Target, a PqqD family protein from Mycoplasmatota: MNKDIEIKKSPKKLYIFSEDREIILEDNSKAYVLFEIIENGEKFLVLTNGEAFIFTKEVNNRLEELEDSGEIEILLDLLSDFLDENILVDKDGNSIMDKLILDSEETNE

Starting binder, a 113-residue nanobody (VHH): QVQLVESGGGLVQPGRSLRLSCAASGYAVSSYDQAWYRQAPGKQRELVASILSSGVTVYADSVKGRFTISRDNGKNTVYLQMNSLKPEDTAVYYCNVLFRKYWGQGTQVTVSS

Folding the sequences together gives this model.
């Protein structure tokens, strides 16, 4: 029996609207950290405000929204994996995926 | 009642171009990240191109320099301009909100001599 073949892929509820995830953007709006990664000494953060994903990097202790498609492409791959493993929920435990990506059944009709 | 209807596919020779259209209703395309995916027979659906609400575009390596995603917010429509088509581009093409899991019928693109 090889233990290496047992992999759990159940998505977990992730409560994203918490103070420890909160970031105030330069326009004074609030966003919440989904995850961060360090690549080649640069720190990248994927955020959400509950309605959109925001792709940023830390430059001189400030967050800057990404415009480079190569950097965003990498983060999109990671975000895809992240959303396969996590269900984003509000403070009451209700999924926000319908609001965030329009994850509804209407298109399959 | 979100709907996305793909059109513009067809049978074309290698090296030719096609322009796909995605008419969206029930939401504003400017408010969400939009994407084109494709699925060839027996293969997994793959992301081809995306246009973020910010306007930034991202492409799969296999299509960079050949495909261009765009949108017309006034017509609530997303486009995929496909130039220099190759047989390996043969697939059903789908548009969607990025990462959304509900799919329309797509539009068939067949590139064959």
């Amino acid at each position: 029996m090889n233990k290496d073949i047992e992999i759990k892929k159940s998505p977990k509820k992730l409560y994203i609207f918490s103070e420890d995830r909160e970031i105030i953007l330069e326009d004074n709006s609030k966003a919440y950290v989904l995850f961060e990664i360090i690549e080649n000494g640069e720190k990248f953060l994927v955020l959400t405000n509950g309605e959109a994903f925001i792709f940023t990097k830390e430059v001189n202790n400030r967050l800057e929204e990404l415009e480079d498609s190569g950097e965003i492409e990498i983060l999109l791959d990671l975000l895809s994996d992240f959303l396969d493993e996590n269900i984003l929920v509000d403070k009451d435990g209700n999924s926000i995926m319908d609001k965030l990506i329009l994850d509804s059944e209407e298109t399959n009709e | 009642q979100v709907q996305l209807v793909e059109s513009g596919g067809g049978l074309v020779q290698p090296g030719r171009s096609l322009r796909l259209s995605c008419a969206a209703s029930g939401y504003a395309v400017s408010s969400y990240d939009q994407a084109w995916y494709r699925q060839a027979p027996g293969k997994q659906r793959e992301l081809v191109a995306s246009i973020l609400s910010s306007g930034v575009t991202v492409y799969a390596d296999s299509v960079k320099g050949r495909f261009t995603i765009s949108r017309d917010n006034g017509k609530n429509t997303v486009y995929l301009q496909m130039n220099s088509l190759k047989p390996e581009d043969t697939a059903v093409y789908y548009c969607n909100v990025l990462f959304r899991k509900y799919w329309g019928q797509g539009t068939q693109v067949t590139v064959s001599s």

The site is a largely hydrophobic surface formed by the target's strand residues Phe53 and Phe55, a helix bearing Ile72, Leu76, Leu79 and Leu83, and the segment from Lys99 to Asp103. Acidic target residues, including Glu67 and Glu73, line its rim. The nanobody's CDR2 lies near the start of the helix, CDR3 reaches between the helix and target Ile101, and CDR1 meets target Leu102. Numbering is sequential along each chain and follows no antibody scheme.

All structures and effects on binding described here come from computation, not experiment. Each mutant is compared with the baseline, the best design so far, which is initially the starting nanobody.

## Mutant 1: Y27I

The change replaces CDR1 Tyr27, which rests against target Leu102, with isoleucine. Computed binding goes down sharply. Ile27 still reaches target Leu102, so the contacts alone do not explain the loss. A broad aromatic ring may cover that leucine better than a short, branched side chain can.

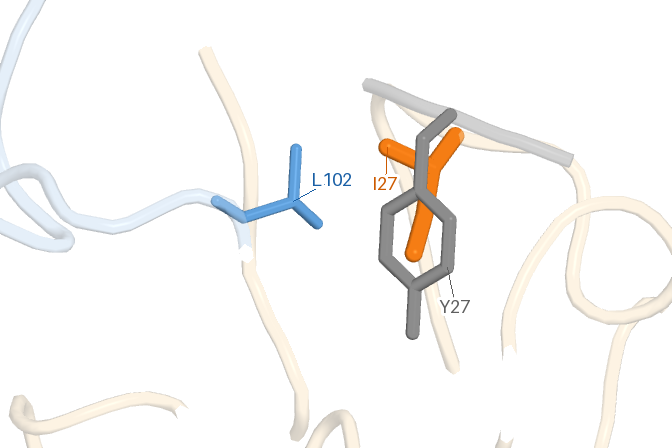
Y27I beside target Leu102, with the old side chain in gray, the new one in orange and the target in blue. In every panel, a dashed line is a polar contact in that particular model; the text counts only contacts that most of the models share.

## Mutant 2: L52T

In CDR2, Leu52 lies against target Phe55 and Ile72, and this mutant puts threonine in its place. The predicted effect is strongly negative, and the complex cannot be modelled reliably. Threonine is shorter and carries a hydroxyl, so it probably fills the space between these nonpolar target residues poorly.

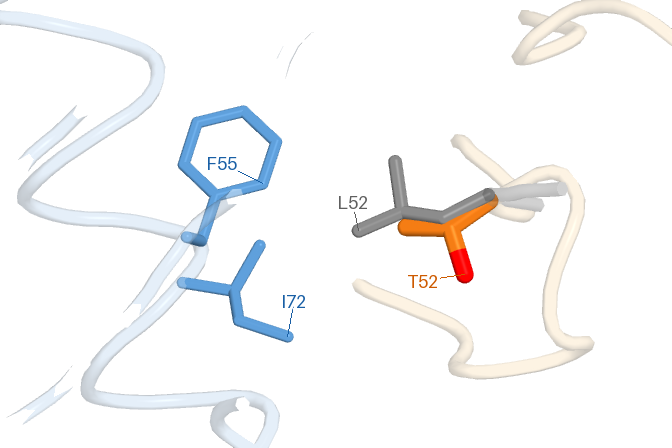
L52T with target Phe55 and Ile72.

## Mutant 3: T57S

Thr57 of CDR2, which only grazes target Ser69, becomes serine. The change is predicted to be tolerated, with binding about the same, and the baseline keeps threonine. Ser57 is just as marginal to the interface, suggesting that the missing methyl group contributes little.

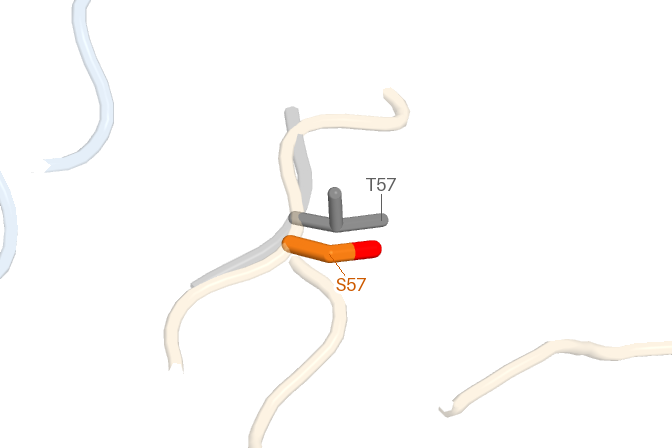
T57S, with no target residue near enough to be drawn.

## Mutant 4: D33E, F99H, R100Y

CDR1 Asp33, in slight contact with target Phe53, is lengthened to glutamate. In CDR3, histidine replaces Phe99, which nestles among target Phe53, Leu76, Leu79, Ser80, Leu83 and Ile101. Tyrosine replaces Arg100, which lies along target Leu102 and hydrogen-bonds to its backbone.

Predicted binding is much weaker, and no dependable arrangement of the two chains emerges. A polar imidazole in the hydrophobic pocket is a plausible cause, but the three changes cannot be separated.

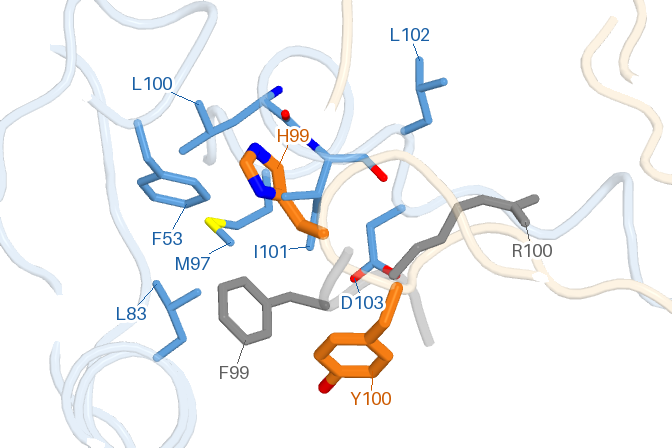
F99H and R100Y overlaid on the baseline pose, near target residues including Phe53, Leu83, Ile101 and Leu102.

## Mutant 5: L98S

Serine takes the place of CDR3 Leu98, which contacts Leu76 on the target helix. This is predicted to be severely damaging, and the nanobody's position on the target becomes uncertain. A small polar side chain presumably leaves hydrophobic surface uncovered next to the pocket occupied by binder Phe99.

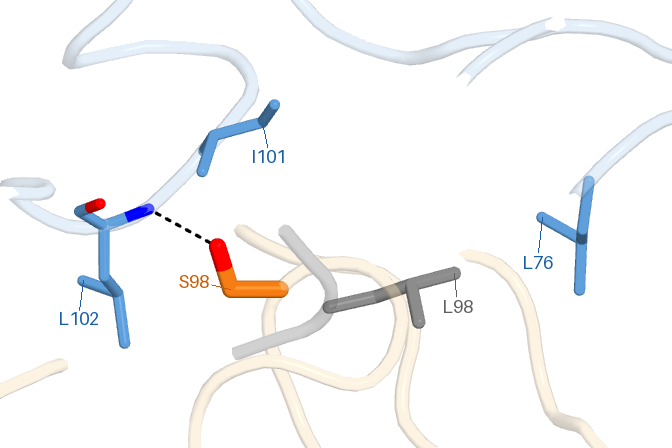
L98S with target Leu76, Ile101 and Leu102.

## Mutant 6: Y32F, V58D, Y59N

CDR1 Tyr32 hydrogen-bonds to the backbone of target Lys99 and leans on target Leu100 and Leu102. In CDR2, Val58 meets target Ser69, Ile72, Glu73 and Leu76, while Tyr59 brushes Glu73. The three become phenylalanine, aspartate and asparagine, respectively.

Computed binding falls steeply, with no trustworthy model of the complex. Phe32 lacks the tyrosine hydroxyl, and Asp58 would bring a negative charge against nonpolar helix residues and target Glu73. Either could contribute, as could the loss of the ring at binder position 59.

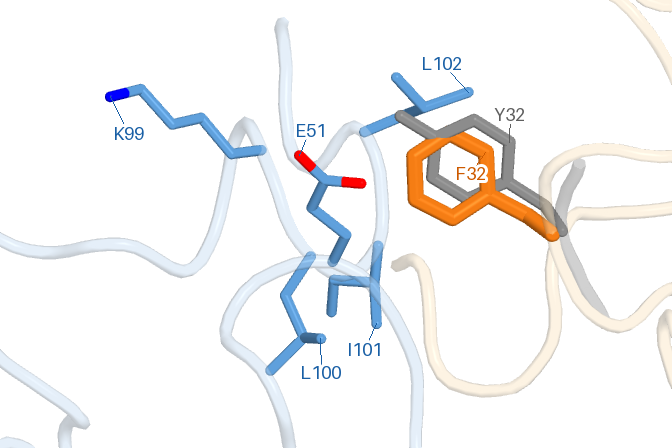
Y32F overlaid on the baseline pose, with target Glu51 and Lys99 through Leu102.

## Mutant 7: L52F

Binder Leu52, the partner of target Phe55 and Ile72, is now exchanged for phenylalanine. The predicted effect is large and negative, and the model does not settle on a binding mode. Since threonine also fares badly here, the position appears to depend on shape as well as hydrophobicity, with the rigid ring probably too bulky for the space.

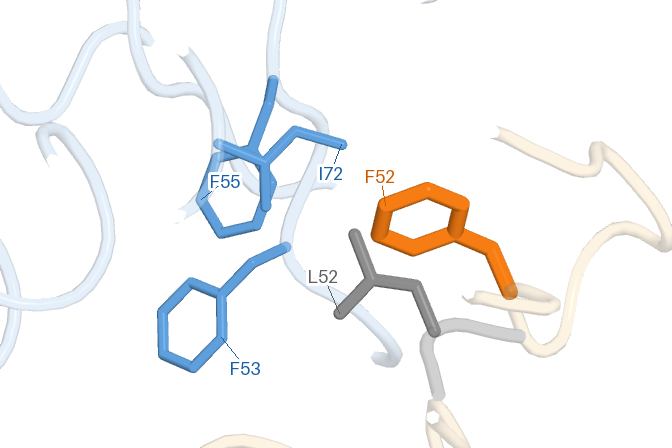
L52F with target Phe53, Phe55 and Ile72.

## Mutant 8: V56F, F99N, R100D

Phenylalanine replaces CDR2 Val56, which touches target Glu67 and Ile72. In CDR3, the pocket residue Phe99 becomes asparagine, and Arg100, hydrogen-bonded to the backbone of target Leu102, becomes aspartate.

Predicted binding is far weaker, and the docked structure is too uncertain to interpret. Asn99 would offer the pocket little nonpolar surface, Asp100 could be repelled by target Asp103, and Phe56 might crowd the helix. The share of each is unknown.

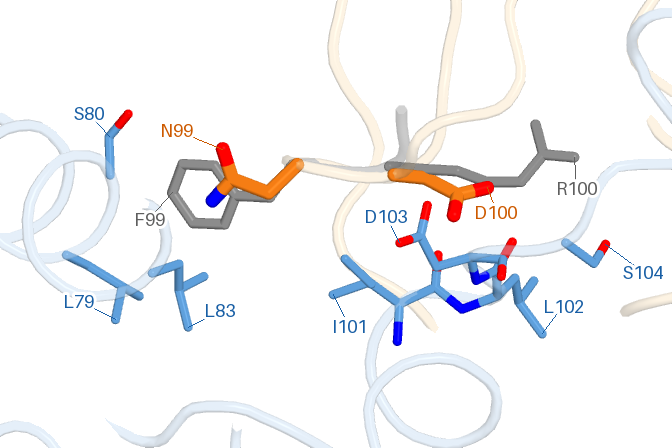
F99N and R100D overlaid on the baseline pose, near target Leu79, Ser80, Leu83 and Ile101 through Ser104.

## Mutant 9: L98V

This change shortens binder Leu98, which sits against target Leu76, to valine. Computed binding goes down by a wide margin. Val98 makes only glancing contact with target Leu76 and Ile101. Elsewhere, binder Val58 loses target Leu76, and framework Lys64 loses its salt bridge to target Glu73. Together with the serine result, this suggests that position 98 needs the reach of leucine and that being nonpolar is not enough.

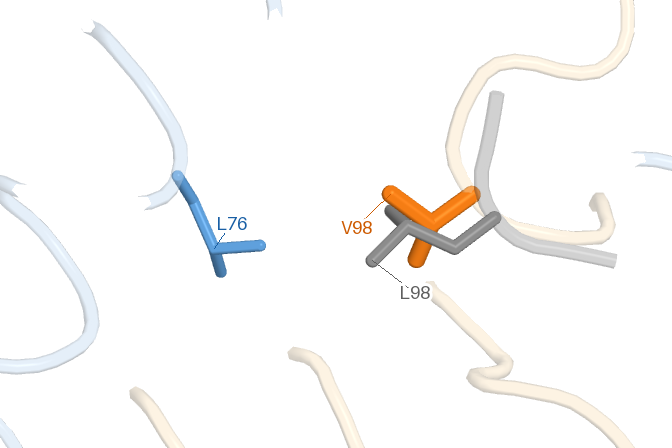
L98V beside target Leu76.

## Mutant 10: Y32K, D33N, R100G

Lysine replaces binder Tyr32, which contacts target Leu100, Leu102 and the Lys99 backbone. Asparagine replaces Asp33, at the edge of target Phe53. Glycine replaces Arg100, removing the side chain that lies along target Leu102.

The predicted effect is positive, and this mutant becomes the baseline. Lys32 hydrogen-bonds to the backbones of target Lys99 and Glu51 and forms a salt bridge with Glu51. Asn33 rests on target Ala52 and hydrogen-bonds to the Phe53 backbone, while Gly100 only skims target Ile101. Binder Ser54 gains a hydrogen bond to target Glu65, and binder Lys101 gains contact with target Ile101. In exchange, binder Val58 loses target Glu73 and Leu76, and the salt bridge from binder Lys64 to Glu73 disappears.

Adding a positive charge and removing a negative one plausibly suits CDR1 to the acidic rim, while glycine may let CDR3 settle closer. The gain can be assigned only to the three changes together.

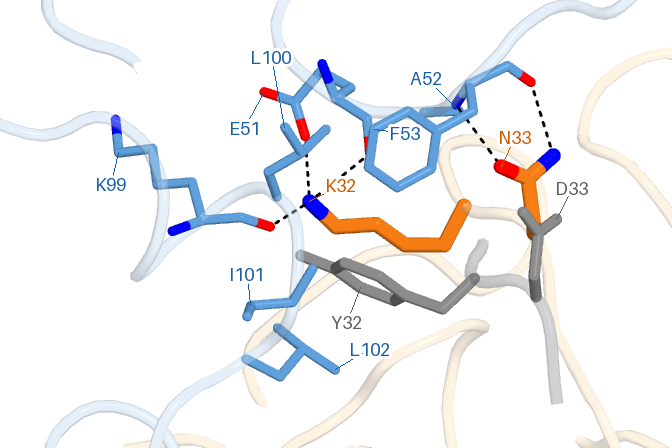
Y32K and D33N with target Glu51, Ala52, Phe53 and Lys99 through Leu102.

## Mutant 11: S31T, G100R, K101R

CDR1 Ser31, lightly touching target Glu51 and Ala52, becomes threonine. Arginine replaces both Gly100, which skims target Ile101, and Lys101, which lies against target Ile101 and Asp103.

The combination is predicted to be highly damaging, and the nanobody moves on the target. Thr31 remains peripheral, Arg100 only brushes target Ile101 through Ser104, and Arg101 finds no lasting partner. Binder Lys32 loses its salt bridge to target Glu51, and binder Leu52 separates from target Phe55. The added bulk in CDR3 may dislodge the other loops, although no single change is isolated.

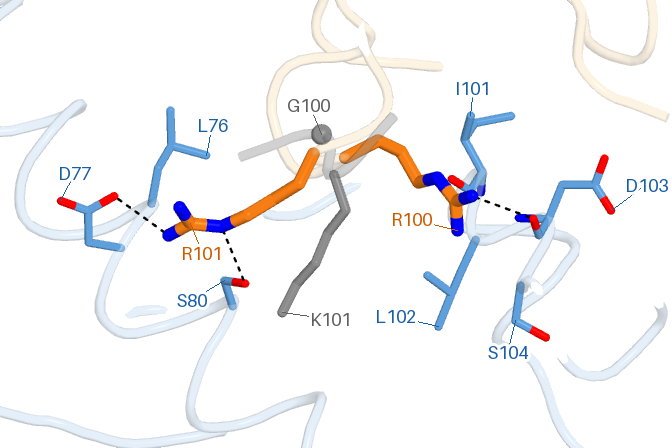
K101R and G100R, with the baseline binder overlaid on the mutant's pose, near target Leu76, Asp77, Ser80 and Ile101 through Ser104.

## Mutant 12: Y102L

Binder Tyr102, at the end of CDR3, contacts target Ser104 in the current baseline and is changed to leucine. Computed binding goes up, and the change is carried into a new baseline. The binder's Leu102 makes only faint contact with the target's Leu102, so no new interaction accounts for the gain. A smaller side chain may simply be easier to accommodate beside the target's C-terminal tail.

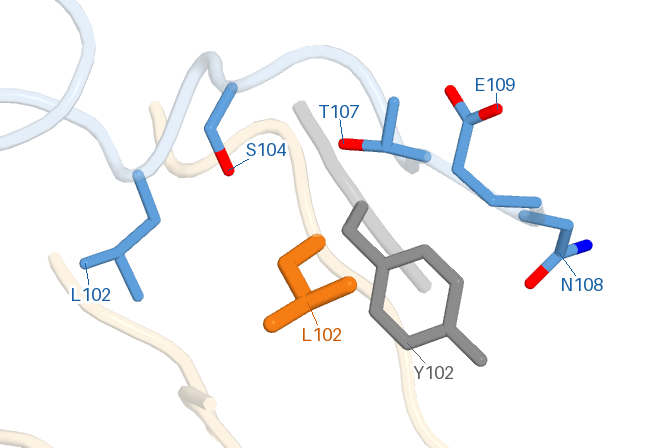
Y102L with target Leu102, Ser104, Thr107, Asn108 and Glu109.

## Mutant 13: F99R

Arginine is substituted for binder Phe99, which is surrounded by target Phe53, Leu76, Leu79, Ser80 and Leu83. Predicted binding is much weaker. The nanobody is repositioned, with Arg99 outside the pocket, against target Glu73 and Ile74 and in a salt bridge with Asp77. Binder Leu52 and Leu98 both lose target Phe55, although Leu98 picks up target Leu76. The salt bridge apparently cannot compensate for the vacated pocket, consistent with the poor results of the mutants carrying His99 or Asn99.

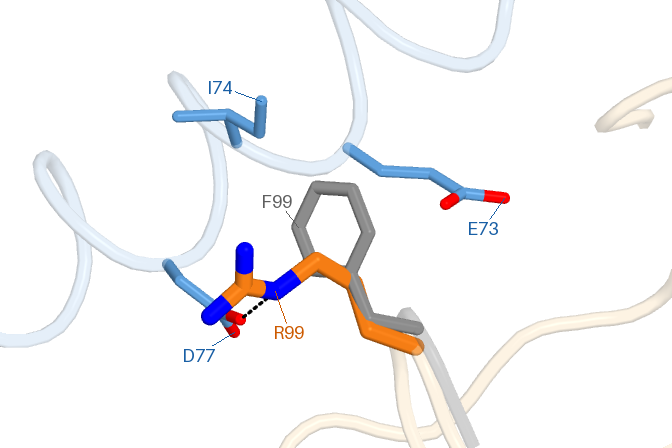
F99R, with the baseline binder overlaid on the mutant's pose, near target Glu73, Ile74 and Asp77.

## Mutant 14: G100L

Binder Gly100, just within reach of target Ile101, becomes leucine. The effect on predicted binding is strongly negative. The new side chain does contact target Leu100 and Ile101, but binder Tyr27 and Val97 both lose target Leu102. The hydrogen bond between the backbones of binder Lys101 and target Ile101 also breaks. In this baseline, a large side chain at position 100 seems to displace more useful contacts than it adds, which would also fit the return to arginine in mutant 11.

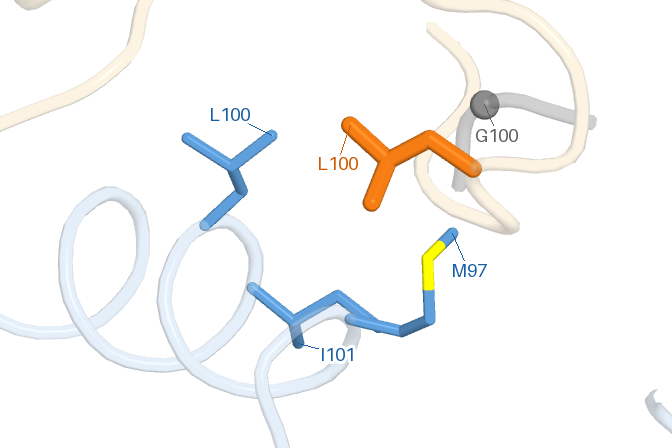
G100L with target Met97, Leu100 and Ile101.

## Mutant 15: Y27L, K32G, L52S

Leucine replaces binder Tyr27, which covers target Leu102. Glycine replaces Lys32, which bonds to target Glu51 and the Lys99 backbone, and serine replaces Leu52, which rests on target Phe55.

Computed binding drops heavily, and the nanobody cannot be placed with any certainty. Gly32 cannot form the salt bridge, and the other changes shrink side chains at positions already seen to be sensitive. All three may contribute.

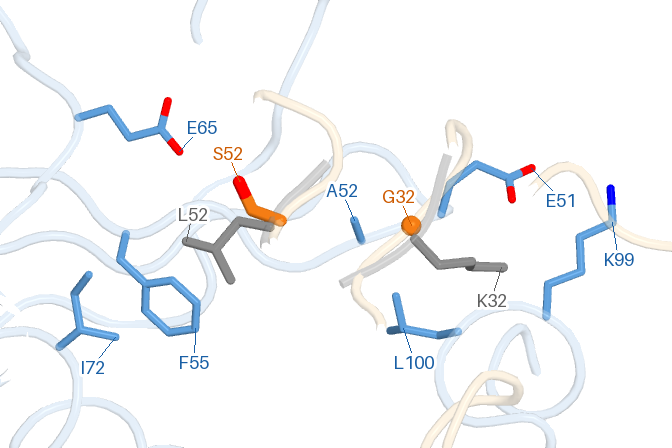
K32G and L52S overlaid on the baseline pose, near target residues including Glu51, Phe55, Ile72 and Lys99.

## Mutant 16: V58P

CDR2 Val58, now in contact with target Ser69 and Ile72, is changed to proline. This is predicted to be very damaging. Pro58 keeps the same partners, while binder Leu52 gains target Ile72 and binder Leu98 trades target Phe55 for Leu76. These small rearrangements do not clearly explain so large a loss. Proline lacks an amide hydrogen and restricts the backbone, so it may distort the strand leaving CDR2.

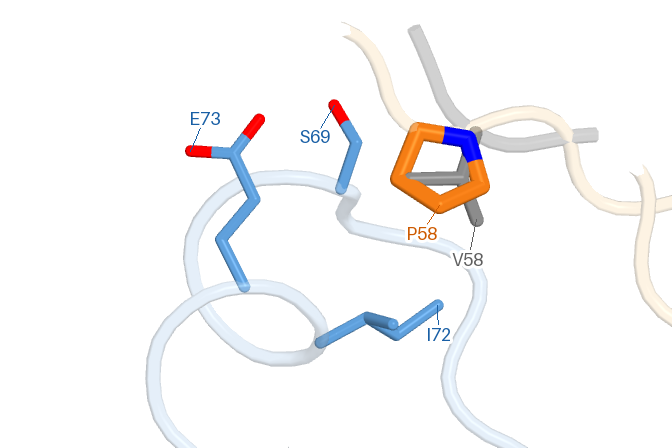
V58P with target Ser69, Ile72 and Glu73.

## Mutant 17: S31M, N33M, V58H

Methionine replaces both binder Ser31, on the fringe of target Glu51 and Ala52, and Asn33, which hydrogen-bonds to the target Phe53 backbone. Histidine replaces Val58 next to target Ser69 and Ile72.

Predicted binding is far weaker, and no credible complex is obtained. Met33 lacks the amide that suits a backbone partner, and His58 is larger and more polar than valine. These are possible causes, but neither is tested alone.

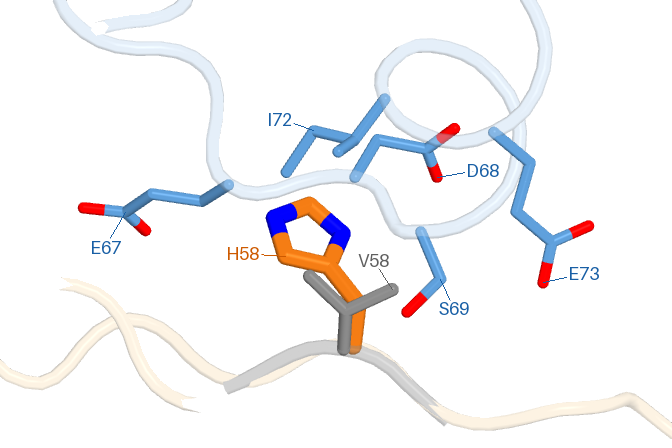
V58H overlaid on the baseline pose, with target Glu67, Asp68, Ser69, Ile72 and Glu73.

## Final design

The best design is mutant 12, which carries Y32K, D33N, R100G and Y102L. Its predicted binding is much stronger than that of the starting nanobody, and its interface is modelled with confidence.

Final sequence: QVQLVESGGGLVQPGRSLRLSCAASGYAVSSKNQAWYRQAPGKQRELVASILSSGVTVYADSVKGRFTISRDNGKNTVYLQMNSLKPEDTAVYYCNVLFGKLWGQGTQVTVSS

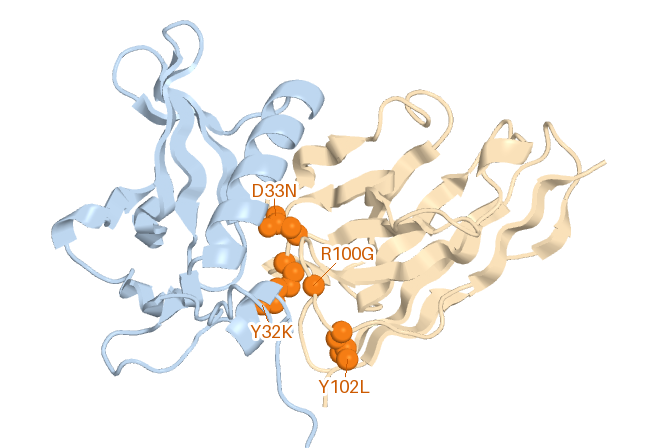
The final complex, with the target in pale blue, the binder in pale orange and the side chains that differ from the start as orange spheres.

## What the target favors

The predictions favor a closely fitted hydrophobic core. Binder Phe99 fills the pocket formed by target Phe53, Leu76, Leu79, Ser80 and Leu83. Binder Leu52 and Leu98 cover target Phe55, and leucine outperforms every alternative tried at both positions. On the flanks, the aromatic Tyr27 joins binder Val2 and Val97 around target Leu102, and the compact Val58 meets target Ser69 and Ile72.

At the rim, the models favor polar partners for the target's acids and exposed backbone: Lys32 for Glu51 and Lys99, Asn33 for Phe53, and Ser54 for Glu65. The support for Lys32 and Asn33 comes from their joint introduction with Gly100. That glycine appears to leave room for binder Lys101 to pair with the backbone of target Ile101. Leucine is preferred to tyrosine at binder position 102, and position 57 accepts serine or threonine.

The predictions argue against polar or charged residues at binder position 99, smaller side chains at 27, 52 and 98, an aromatic ring at 52, proline at 58 and bulk in place of Gly100. They also disfavor gaining an outlying contact or salt bridge at the expense of the hydrophobic core.